Engineer: The target is a DapH/DapD/GlmU-related protein from Erysipelotrichales, possibly one domain of it, and the binder is a nanobody. Residue numbers run sequentially along each chain shown.

Target: MDFLKRAQGLEFAYPIVIEDDVWLGANVIVMPGITIGKGAVIGAGSIVTKNIPPYVVAYGNPCQVQKKLIEDKA
Starting binder: QVQLQESGGGLVQAGGSLRLSCAASGRTDITYITGWFRQAPGKEREFVAAILHILGPTKYVDSVKGRFTISRDNSKNTVYLEMNSLKPEDTAVYYCGAALSIRRPYKSTDAYAYWGQGTQVTVSS

Predicted starting complex, target first:
Amino acid sequence: MDFLKRAQGLEFAYPIVIEDDVWLGANVIVMPGITIGKGAVIGAGSIVTKNIPPYVVAYGNPCQVQKKLIEDKA
Amino acid sequence: QVQLQESGGGLVQAGGSLRLSCAASGRTDITYITGWFRQAPGKEREFVAAILHILGPTKYVDSVKGRFTISRDNSKNTVYLEMNSLKPEDTAVYYCGAALSIRRPYKSTDAYAYWGQGTQVTVSS
């Protein structure tokens, strides 16, 4: 029963996950249920409505991936 | 490939301020992160602050938040660490490092391929 979770103000069904080494600019808003992948760079003022892959630069409203940061193979 | 030179260290009384500089030369276009670390006698080099060269977001160790500010002047290839409200616990040799990839954690010394020689900061009570 979800009643007790709602009464306690807990929404475990829609977690926000910010993985390690994520760089967030100022005033970023992240919607419920979103994962921001490891090492992603999110520009200031972005509205993140979809999951963000690791090691990308993303920004805007809605936040969109702009480029990859990781060189492929060494 | 990248050469780093720290400056701005010195002796200051508790509560005082210093601004450290990390001047970069050589292939500065390949650096993704500049980080500041410090090493007190008998201790390991520990993370202080970092700035990402893309879009300029910053990271700080909790003990310096609100007191230290890292910033970058791209036109001079120089990263600064402005240190305010200094405490005796901030006494250390401060090093800047350049990381050429974001794959390794910015808090880890292993992420940084190039280092400066260090500048001494001494905070007296």

Every structure and every binding outcome discussed here comes from computation, not from a laboratory measurement.

The first variant is P57M. Pro57 is in the binder's second binding loop, CDR2, where it sits against the target's Trp23. True or false: the P57M variant is predicted to bind the target less tightly than the template does.

Analyst: True, it is predicted to bind less tightly, so Pro57 stays. Met57 actually touches more of the target: Trp23, Leu24, Gly25, Val41 and Gly43. The binder's Ile54 also picks up the target's Lys67. Extra contact doesn't rescue it, perhaps because a flexible methionine has more freedom to lose on binding than a rigid proline.

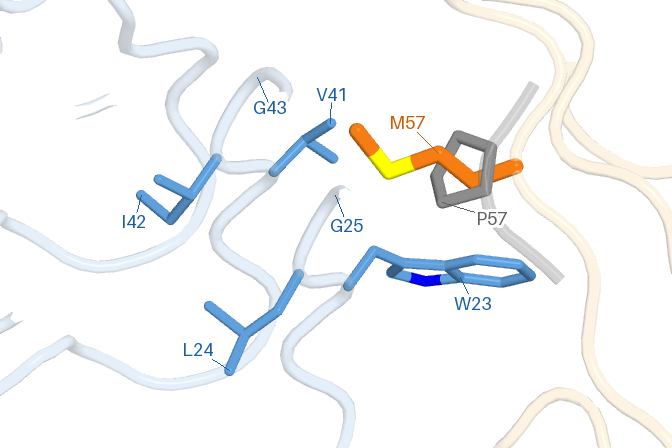
Close-up of P57M, with the old side chain in gray, the new one in orange and target residues, including Trp23, Val41 and Gly43, in blue. These views use one predicted model apiece and draw its polar contacts as dashes; the description keeps to bonds found in a majority of the models.

Engineer: Same position, but aromatic: P57Y, again replacing the proline that rests on the target's Trp23. What happens to predicted binding if we go with it?

Analyst: It gets much weaker, and the template is unchanged. The model finds no placement for Tyr57 that it trusts, so there are no new contacts to read. A likely reason is size: tyrosine is far bulkier than proline.

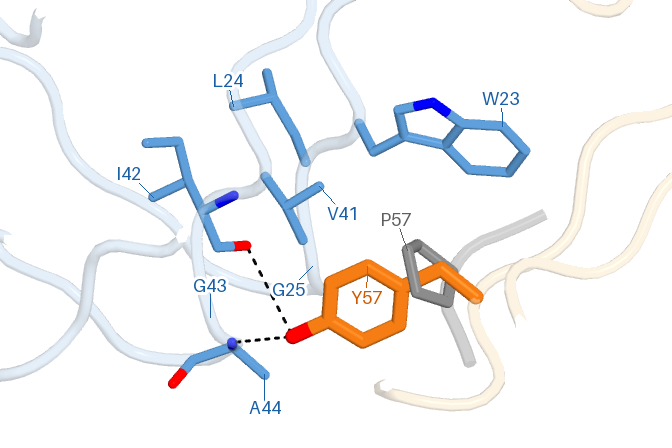
Close-up of P57Y, with target residues Trp23, Leu24, Val41 and Gly43 among those drawn.

Engineer: Next is a double variant in CDR2, L52G with T58L. Leu52 lies against the target's Trp23 and Val41, while Thr58 only grazes Trp23. Pick the right word for its predicted binding: stronger or weaker?

Analyst: Weaker, by a wide margin, so neither mutation is kept. Neither new residue has a reliable modelled position. Glycine has no side chain to replace leucine's greasy contact, which probably hurts, but with two mutations made together the loss can't be pinned on either one.

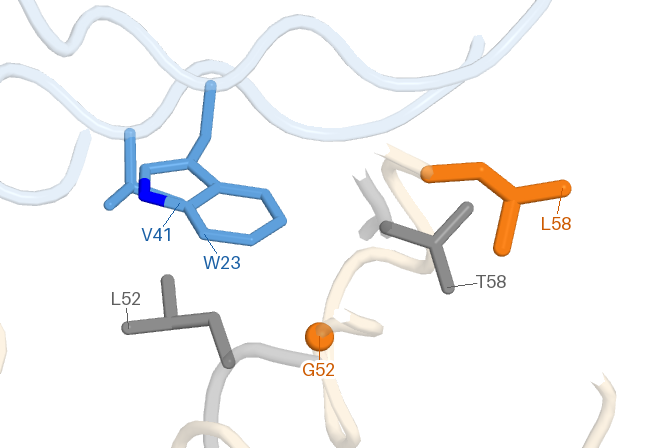
Close-up of L52G and T58L, with target residues Trp23 and Val41.

Engineer: Now I54A, also in CDR2. Ile54 makes only light contact with the target's Val41, Val57 and Leu69. True or false: this variant is predicted to bind less tightly than the template.

Analyst: True, and the predicted drop is large. Ile54 stays. The model is not sure where Ala54 goes. Alanine is much smaller than isoleucine, so it probably offers too little hydrophobic surface to those three residues. Light contact evidently doesn't mean an expendable residue.

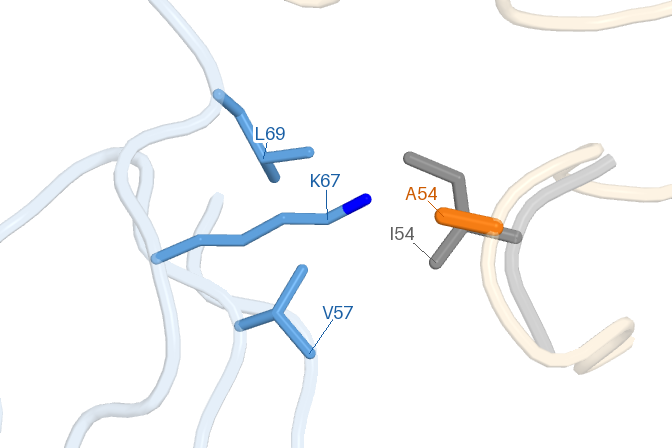
Close-up of I54A, with target residues Val57, Lys67 and Leu69.

Engineer: Back to Leu52, which touches the target's Trp23 and Val41. What happens to predicted binding with L52R alone?

Analyst: It becomes far weaker, and Leu52 remains in the template. Arg52 has no dependable pose. The likely problem is a long, charged side chain where the leucine meets two hydrophobic residues.

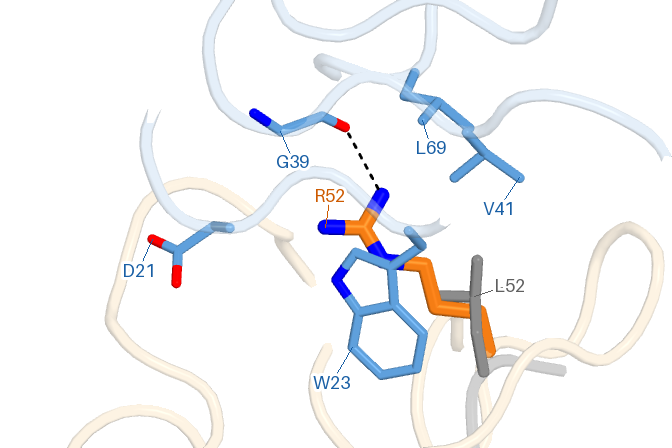
Close-up of L52R, with target residues Asp21, Trp23, Val41 and Leu69 among those drawn.

Engineer: Let's move to the first binding loop, CDR1, with I33Y. Ile33 sits against the target's Trp23. Stronger or weaker, by prediction?

Analyst: Neither; the two come out about equal, and the template keeps Ile33. Tyr33 has no lasting contact with the target, while Ser101 in the binder's third loop, CDR3, gains a hydrogen bond to the target's Glu71. That gain may offset the lost Trp23 contact, though the contacts alone can't prove it.

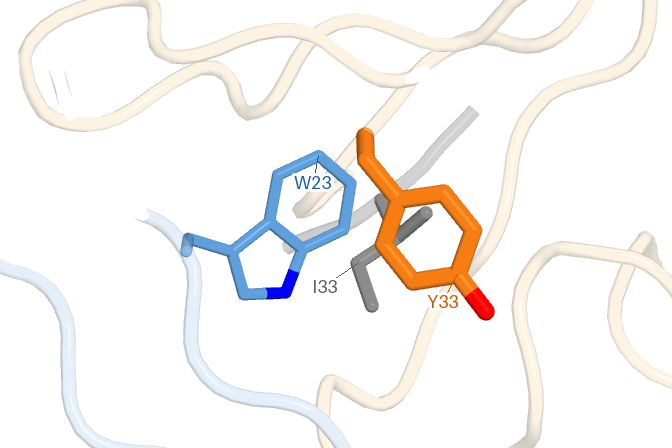
Close-up of I33Y, with target residue Trp23.

Engineer: Another pair: L55N in CDR2 with P105H in CDR3. Leu55 lightly touches the target's Val41, Gly43, Val57 and Tyr59, and Pro105 brushes Asp21. True or false: the double variant is predicted to bind less tightly than the template.

Analyst: True, much less tightly, so both original residues stay. Neither Asn55 nor His105 is placed with confidence. Polar asparagine is a poor match for a mostly hydrophobic patch, but this variant can't separate its effect from that of the histidine.

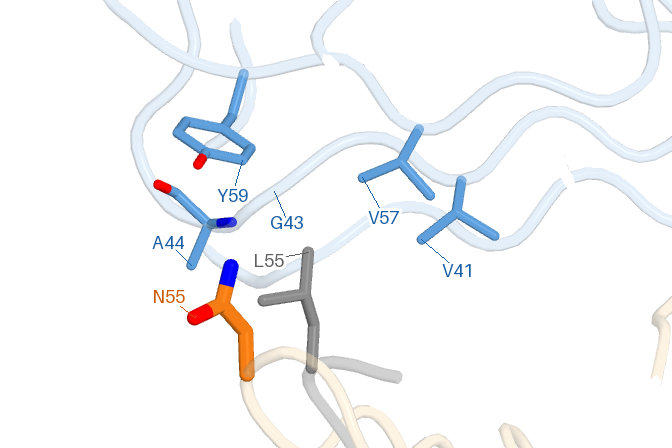
Close-up of L55N, with target residues Val41, Gly43, Val57 and Tyr59 among those drawn.

Engineer: Y32A is in CDR1, beside Ile33. Tyr32 has no lasting contact with the target. What happens to predicted binding?

Analyst: Nothing really; it is roughly unchanged, and Tyr32 stays. Ala32 doesn't hold on to the target either. Ser101 again gains the hydrogen bond to the target's Glu71, yet here it brings no visible benefit. Losing a side chain that wasn't engaged probably costs little.

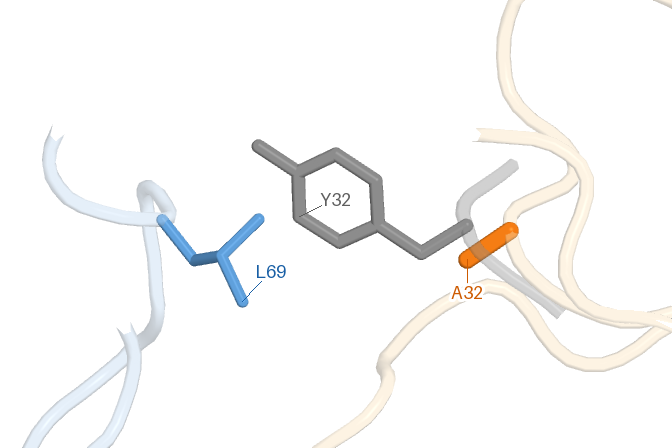
Close-up of Y32A, with target residue Leu69.

Engineer: Then P105H by itself, where Pro105 only brushes the target's Asp21. Stronger or weaker?

Analyst: Neither; predicted binding is about equal, and the proline is retained. His105 forms a hydrogen bond to Asp21 and sits against it, a sensible pairing of a polar ring with an acid, but one that adds nothing clear overall. Since this mutation is tolerated alone, L55N becomes the likelier source of the earlier pair's large loss.

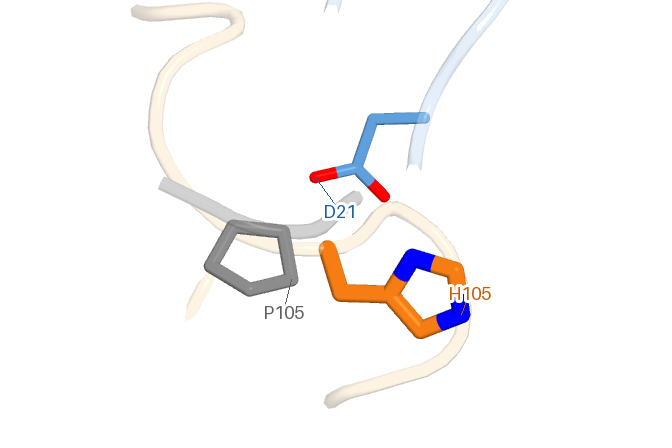
Close-up of P105H, with target residue Asp21.

Engineer: K59R swaps one positive charge for another in CDR2. Lys59 hydrogen-bonds to the backbone of the target's Val22 and lies along Trp23. True or false: the variant is predicted to bind less tightly.

Analyst: True, it is predicted to bind less tightly, and Lys59 stays. Arg59 keeps both the hydrogen bond and the Trp23 contact, so the contacts don't explain the loss. Arginine's larger head group may simply fit less well.

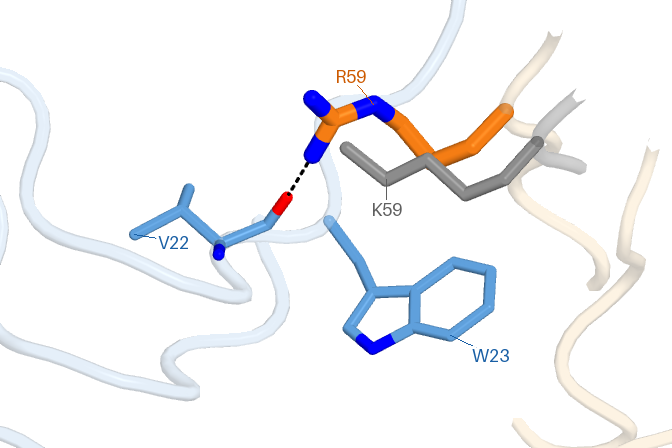
Close-up of K59R, with target residues Val22 and Trp23.

Engineer: I102V trims a CDR3 residue that sits against the target's Tyr55 and Leu69. What happens to predicted binding?

Analyst: It improves, and Val102 joins the template. The valine touches the same two residues. It is still hydrophobic but slightly smaller, so a better fit is a reasonable guess, although the contact pattern doesn't show one.

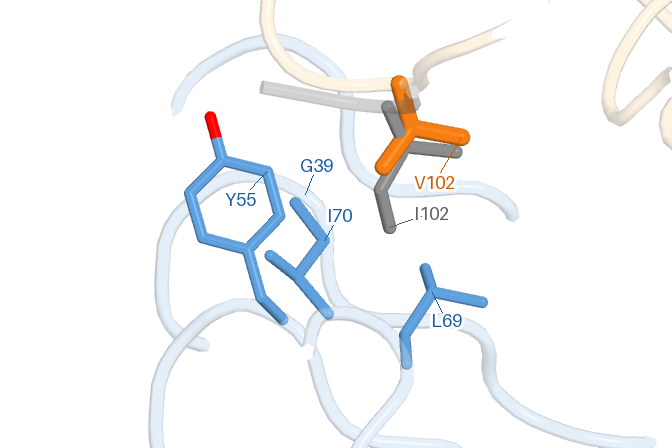
Close-up of I102V, with target residues Gly39, Tyr55, Leu69 and Ile70.

Engineer: With Val102 in place, the next variant combines I33P and P57Q. Both original residues lean on the target's Trp23, one from CDR1 and the other from CDR2. Stronger or weaker?

Analyst: Weaker, and by a lot in the prediction; both mutations are dropped. The model can't settle the position of either new residue. Two hydrophobic contacts to Trp23 are put at risk at once, which may be the trouble, but the pair doesn't reveal which change matters more.

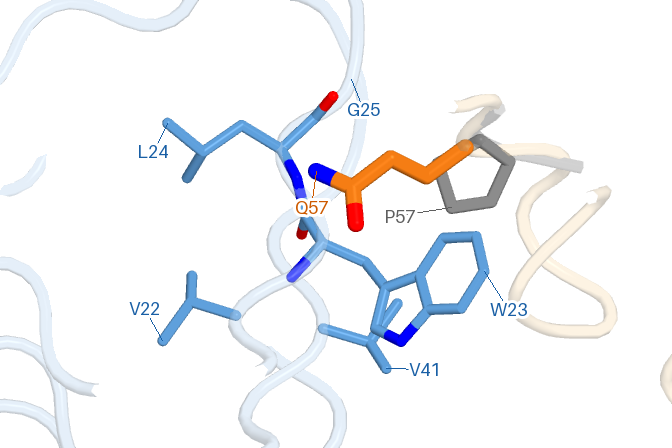
Close-up of P57Q, with the variant laid onto the earlier design's pose and target residues Val22, Trp23, Leu24, Gly25 and Val41.

Engineer: Y106H exchanges one aromatic ring for another in CDR3. Tyr106 rests on the target's Trp23. True or false: this variant is predicted to bind less tightly than the template.

Analyst: False; it is predicted to bind more tightly, so His106 is carried forward with Val102. His106 still meets Trp23. The smaller, more polar ring may suit the spot better, but an unchanged contact can't confirm that.

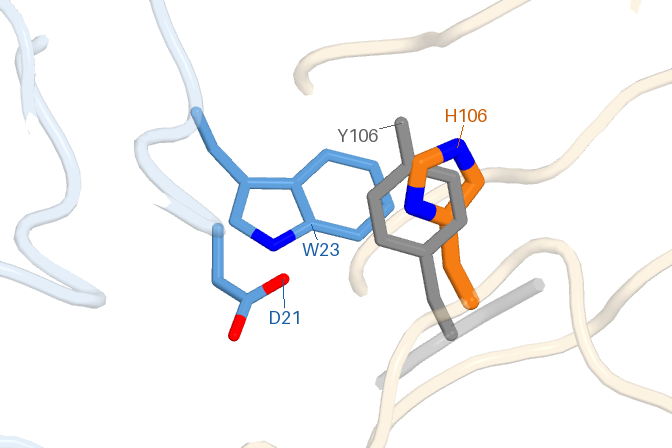
Close-up of Y106H, with target residues Asp21 and Trp23.

Engineer: Right next door is K107R. Lys107 makes no steady contact with the target. What happens to predicted binding?

Analyst: Very little; it is roughly unchanged, and Lys107 stays. Arg107 makes no steady contact either. The binder's Leu55 loses its contact with the target's Tyr59, without a clear penalty. Keeping the positive charge, away from the target, probably makes this a mild change.

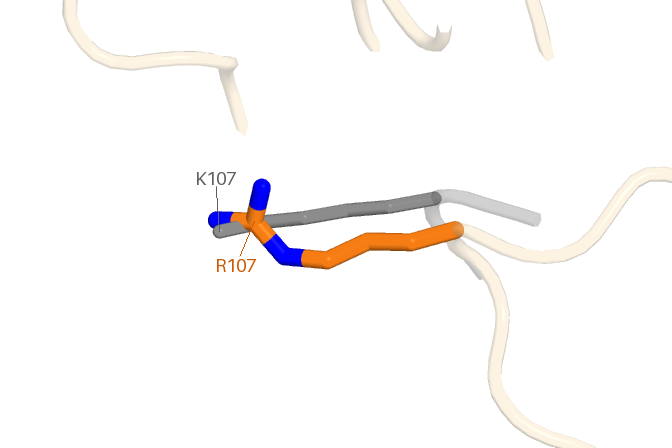
Close-up of K107R, with no target residue close enough to be drawn.

Engineer: Leu52 again, this time as L52Q: polar but uncharged. The leucine touches the target's Trp23 and Val41. Stronger or weaker?

Analyst: Weaker, with a large predicted loss, so Leu52 remains. Gln52 touches the same two residues, and Leu55 and Pro57 both gain contact with Val41, though Val102 lets go of the target's Leu69. The likeliest fault is polarity: glutamine reaches the hydrophobic surface but suits it poorly.

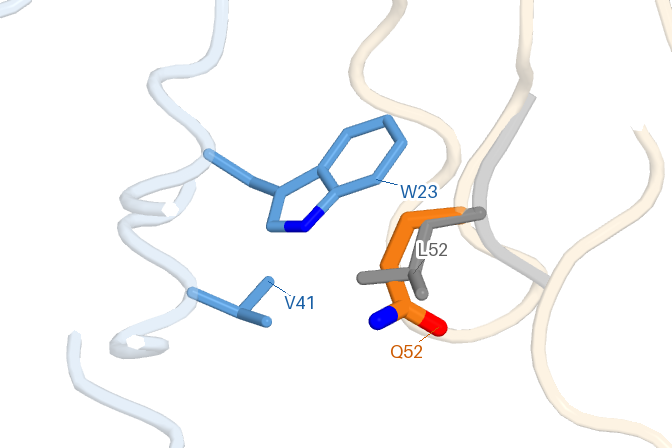
Close-up of L52Q, with target residues Trp23 and Val41.

Engineer: Now G56N in CDR2 together with S108L in CDR3. Neither Gly56 nor Ser108 has a steady contact with the target. True or false: the double variant is predicted to bind less tightly.

Analyst: False; tighter binding is predicted, and both mutations enter the template. Asn56 and Leu108 don't steadily touch the target either, so the contacts leave the gain unexplained. An indirect effect on the loops is possible, and the credit can't be divided.

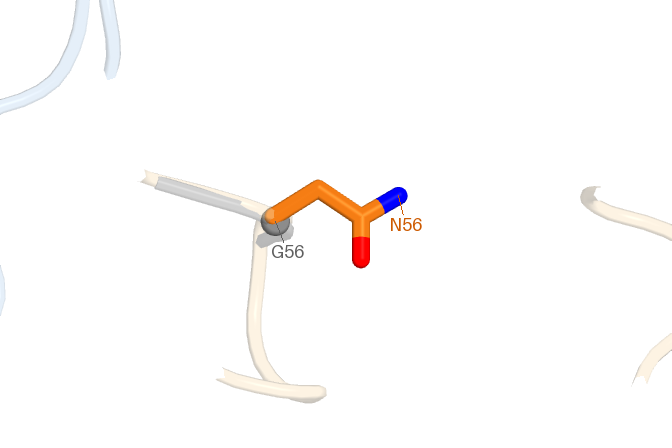
Close-up of G56N, with no target residue close enough to be drawn.

Engineer: K59F takes away the lysine that hydrogen-bonds to the backbone of the target's Val22 and lies along Trp23. What happens to predicted binding?

Analyst: It gets far weaker, and Lys59 is kept. Phe59 has no trustworthy pose. An aromatic ring could in principle suit Trp23, but phenylalanine's side chain can't form the hydrogen bond, which probably matters here.

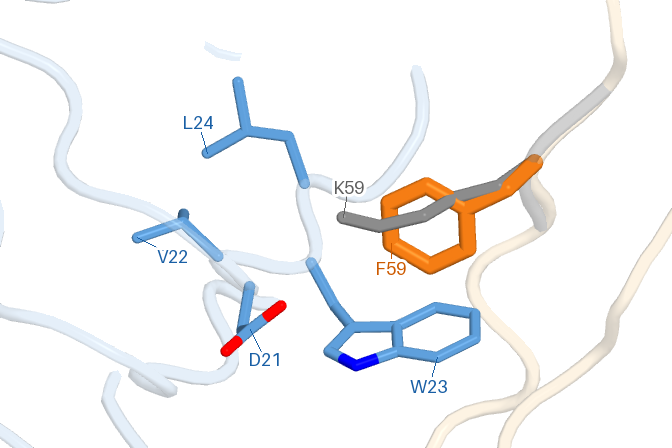
Close-up of K59F, with the variant laid onto the earlier design's pose and target residues Asp21, Val22, Trp23 and Leu24.

Engineer: I33L is a subtle one: same size, different branching. Ile33 sits on the target's Trp23. Stronger or weaker?

Analyst: Weaker, and the predicted loss is large, so Ile33 stays. Leu33 still touches Trp23, but Ile54 loses its contact with the target's Leu69. The different side-chain shape may disturb the neighboring packing, though that one lost contact hardly accounts for so big a drop.

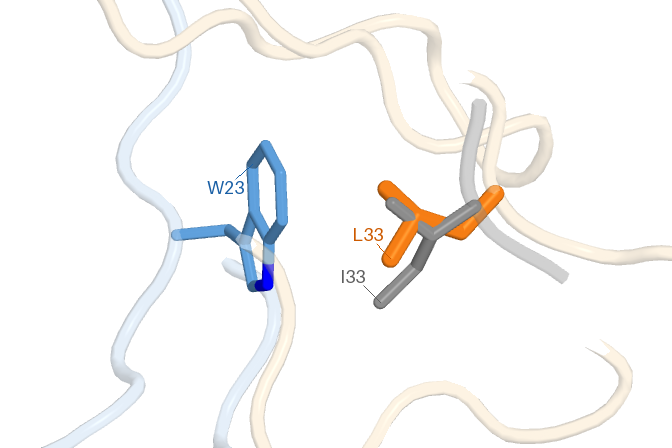
Close-up of I33L, with target residue Trp23.

Engineer: Which design stands at the end?

Analyst: The template carrying I102V, Y106H, G56N and S108L. It is predicted to bind far better than the starting design, and the model is moderately confident in its interface.

Final binder: QVQLQESGGGLVQAGGSLRLSCAASGRTDITYITGWFRQAPGKEREFVAAILHILNPTKYVDSVKGRFTISRDNSKNTVYLEMNSLKPEDTAVYYCGAALSVRRPHKLTDAYAYWGQGTQVTVSS

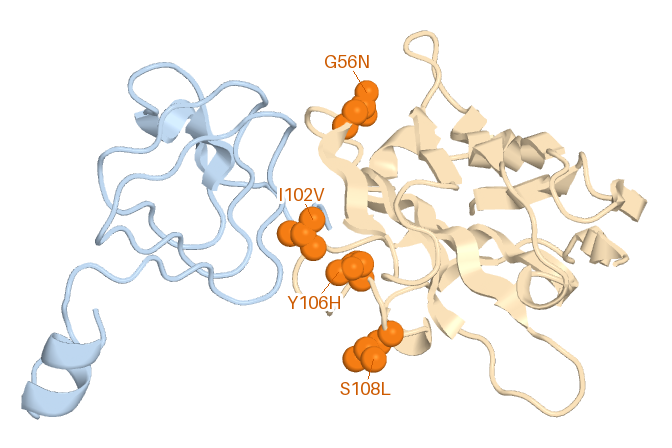
The whole final complex, with the target in pale blue, the binder in pale orange and the side chains that differ from the start as orange spheres.

Engineer: So what does this target want from a binder?

Analyst: The predictions favor a hydrophobic surface built around the target's Trp23. In the final model, Ile33, Ala50, Leu52, Pro57, Lys59 and His106 all meet it. Position 52 wants a greasy side chain: arginine and glutamine each fail badly there. Position 57 favors compact proline over methionine or tyrosine.

A second patch, around the target's Val57, Tyr59 and Leu69, is met by Ile54 and Leu55, with Val102 on Tyr55 and Leu69. Keep 54 larger than alanine, and keep 55 hydrophobic, though the evidence on 55 comes from a pair. At 102, valine is preferred to isoleucine.

Position 59 wants lysine specifically, since even arginine is predicted to be worse. Position 33 is harder to read: tyrosine is tolerated but leucine is not, so isoleucine is the safe choice. At 106, histidine is favored over tyrosine. Asn56 and Leu108 are worth keeping as a pair, for reasons the contacts don't show.

What to avoid is polar or charged groups at 52, bulk at 57, and judging a mutation by contacts alone: Met57 gains several and is still predicted to bind less tightly.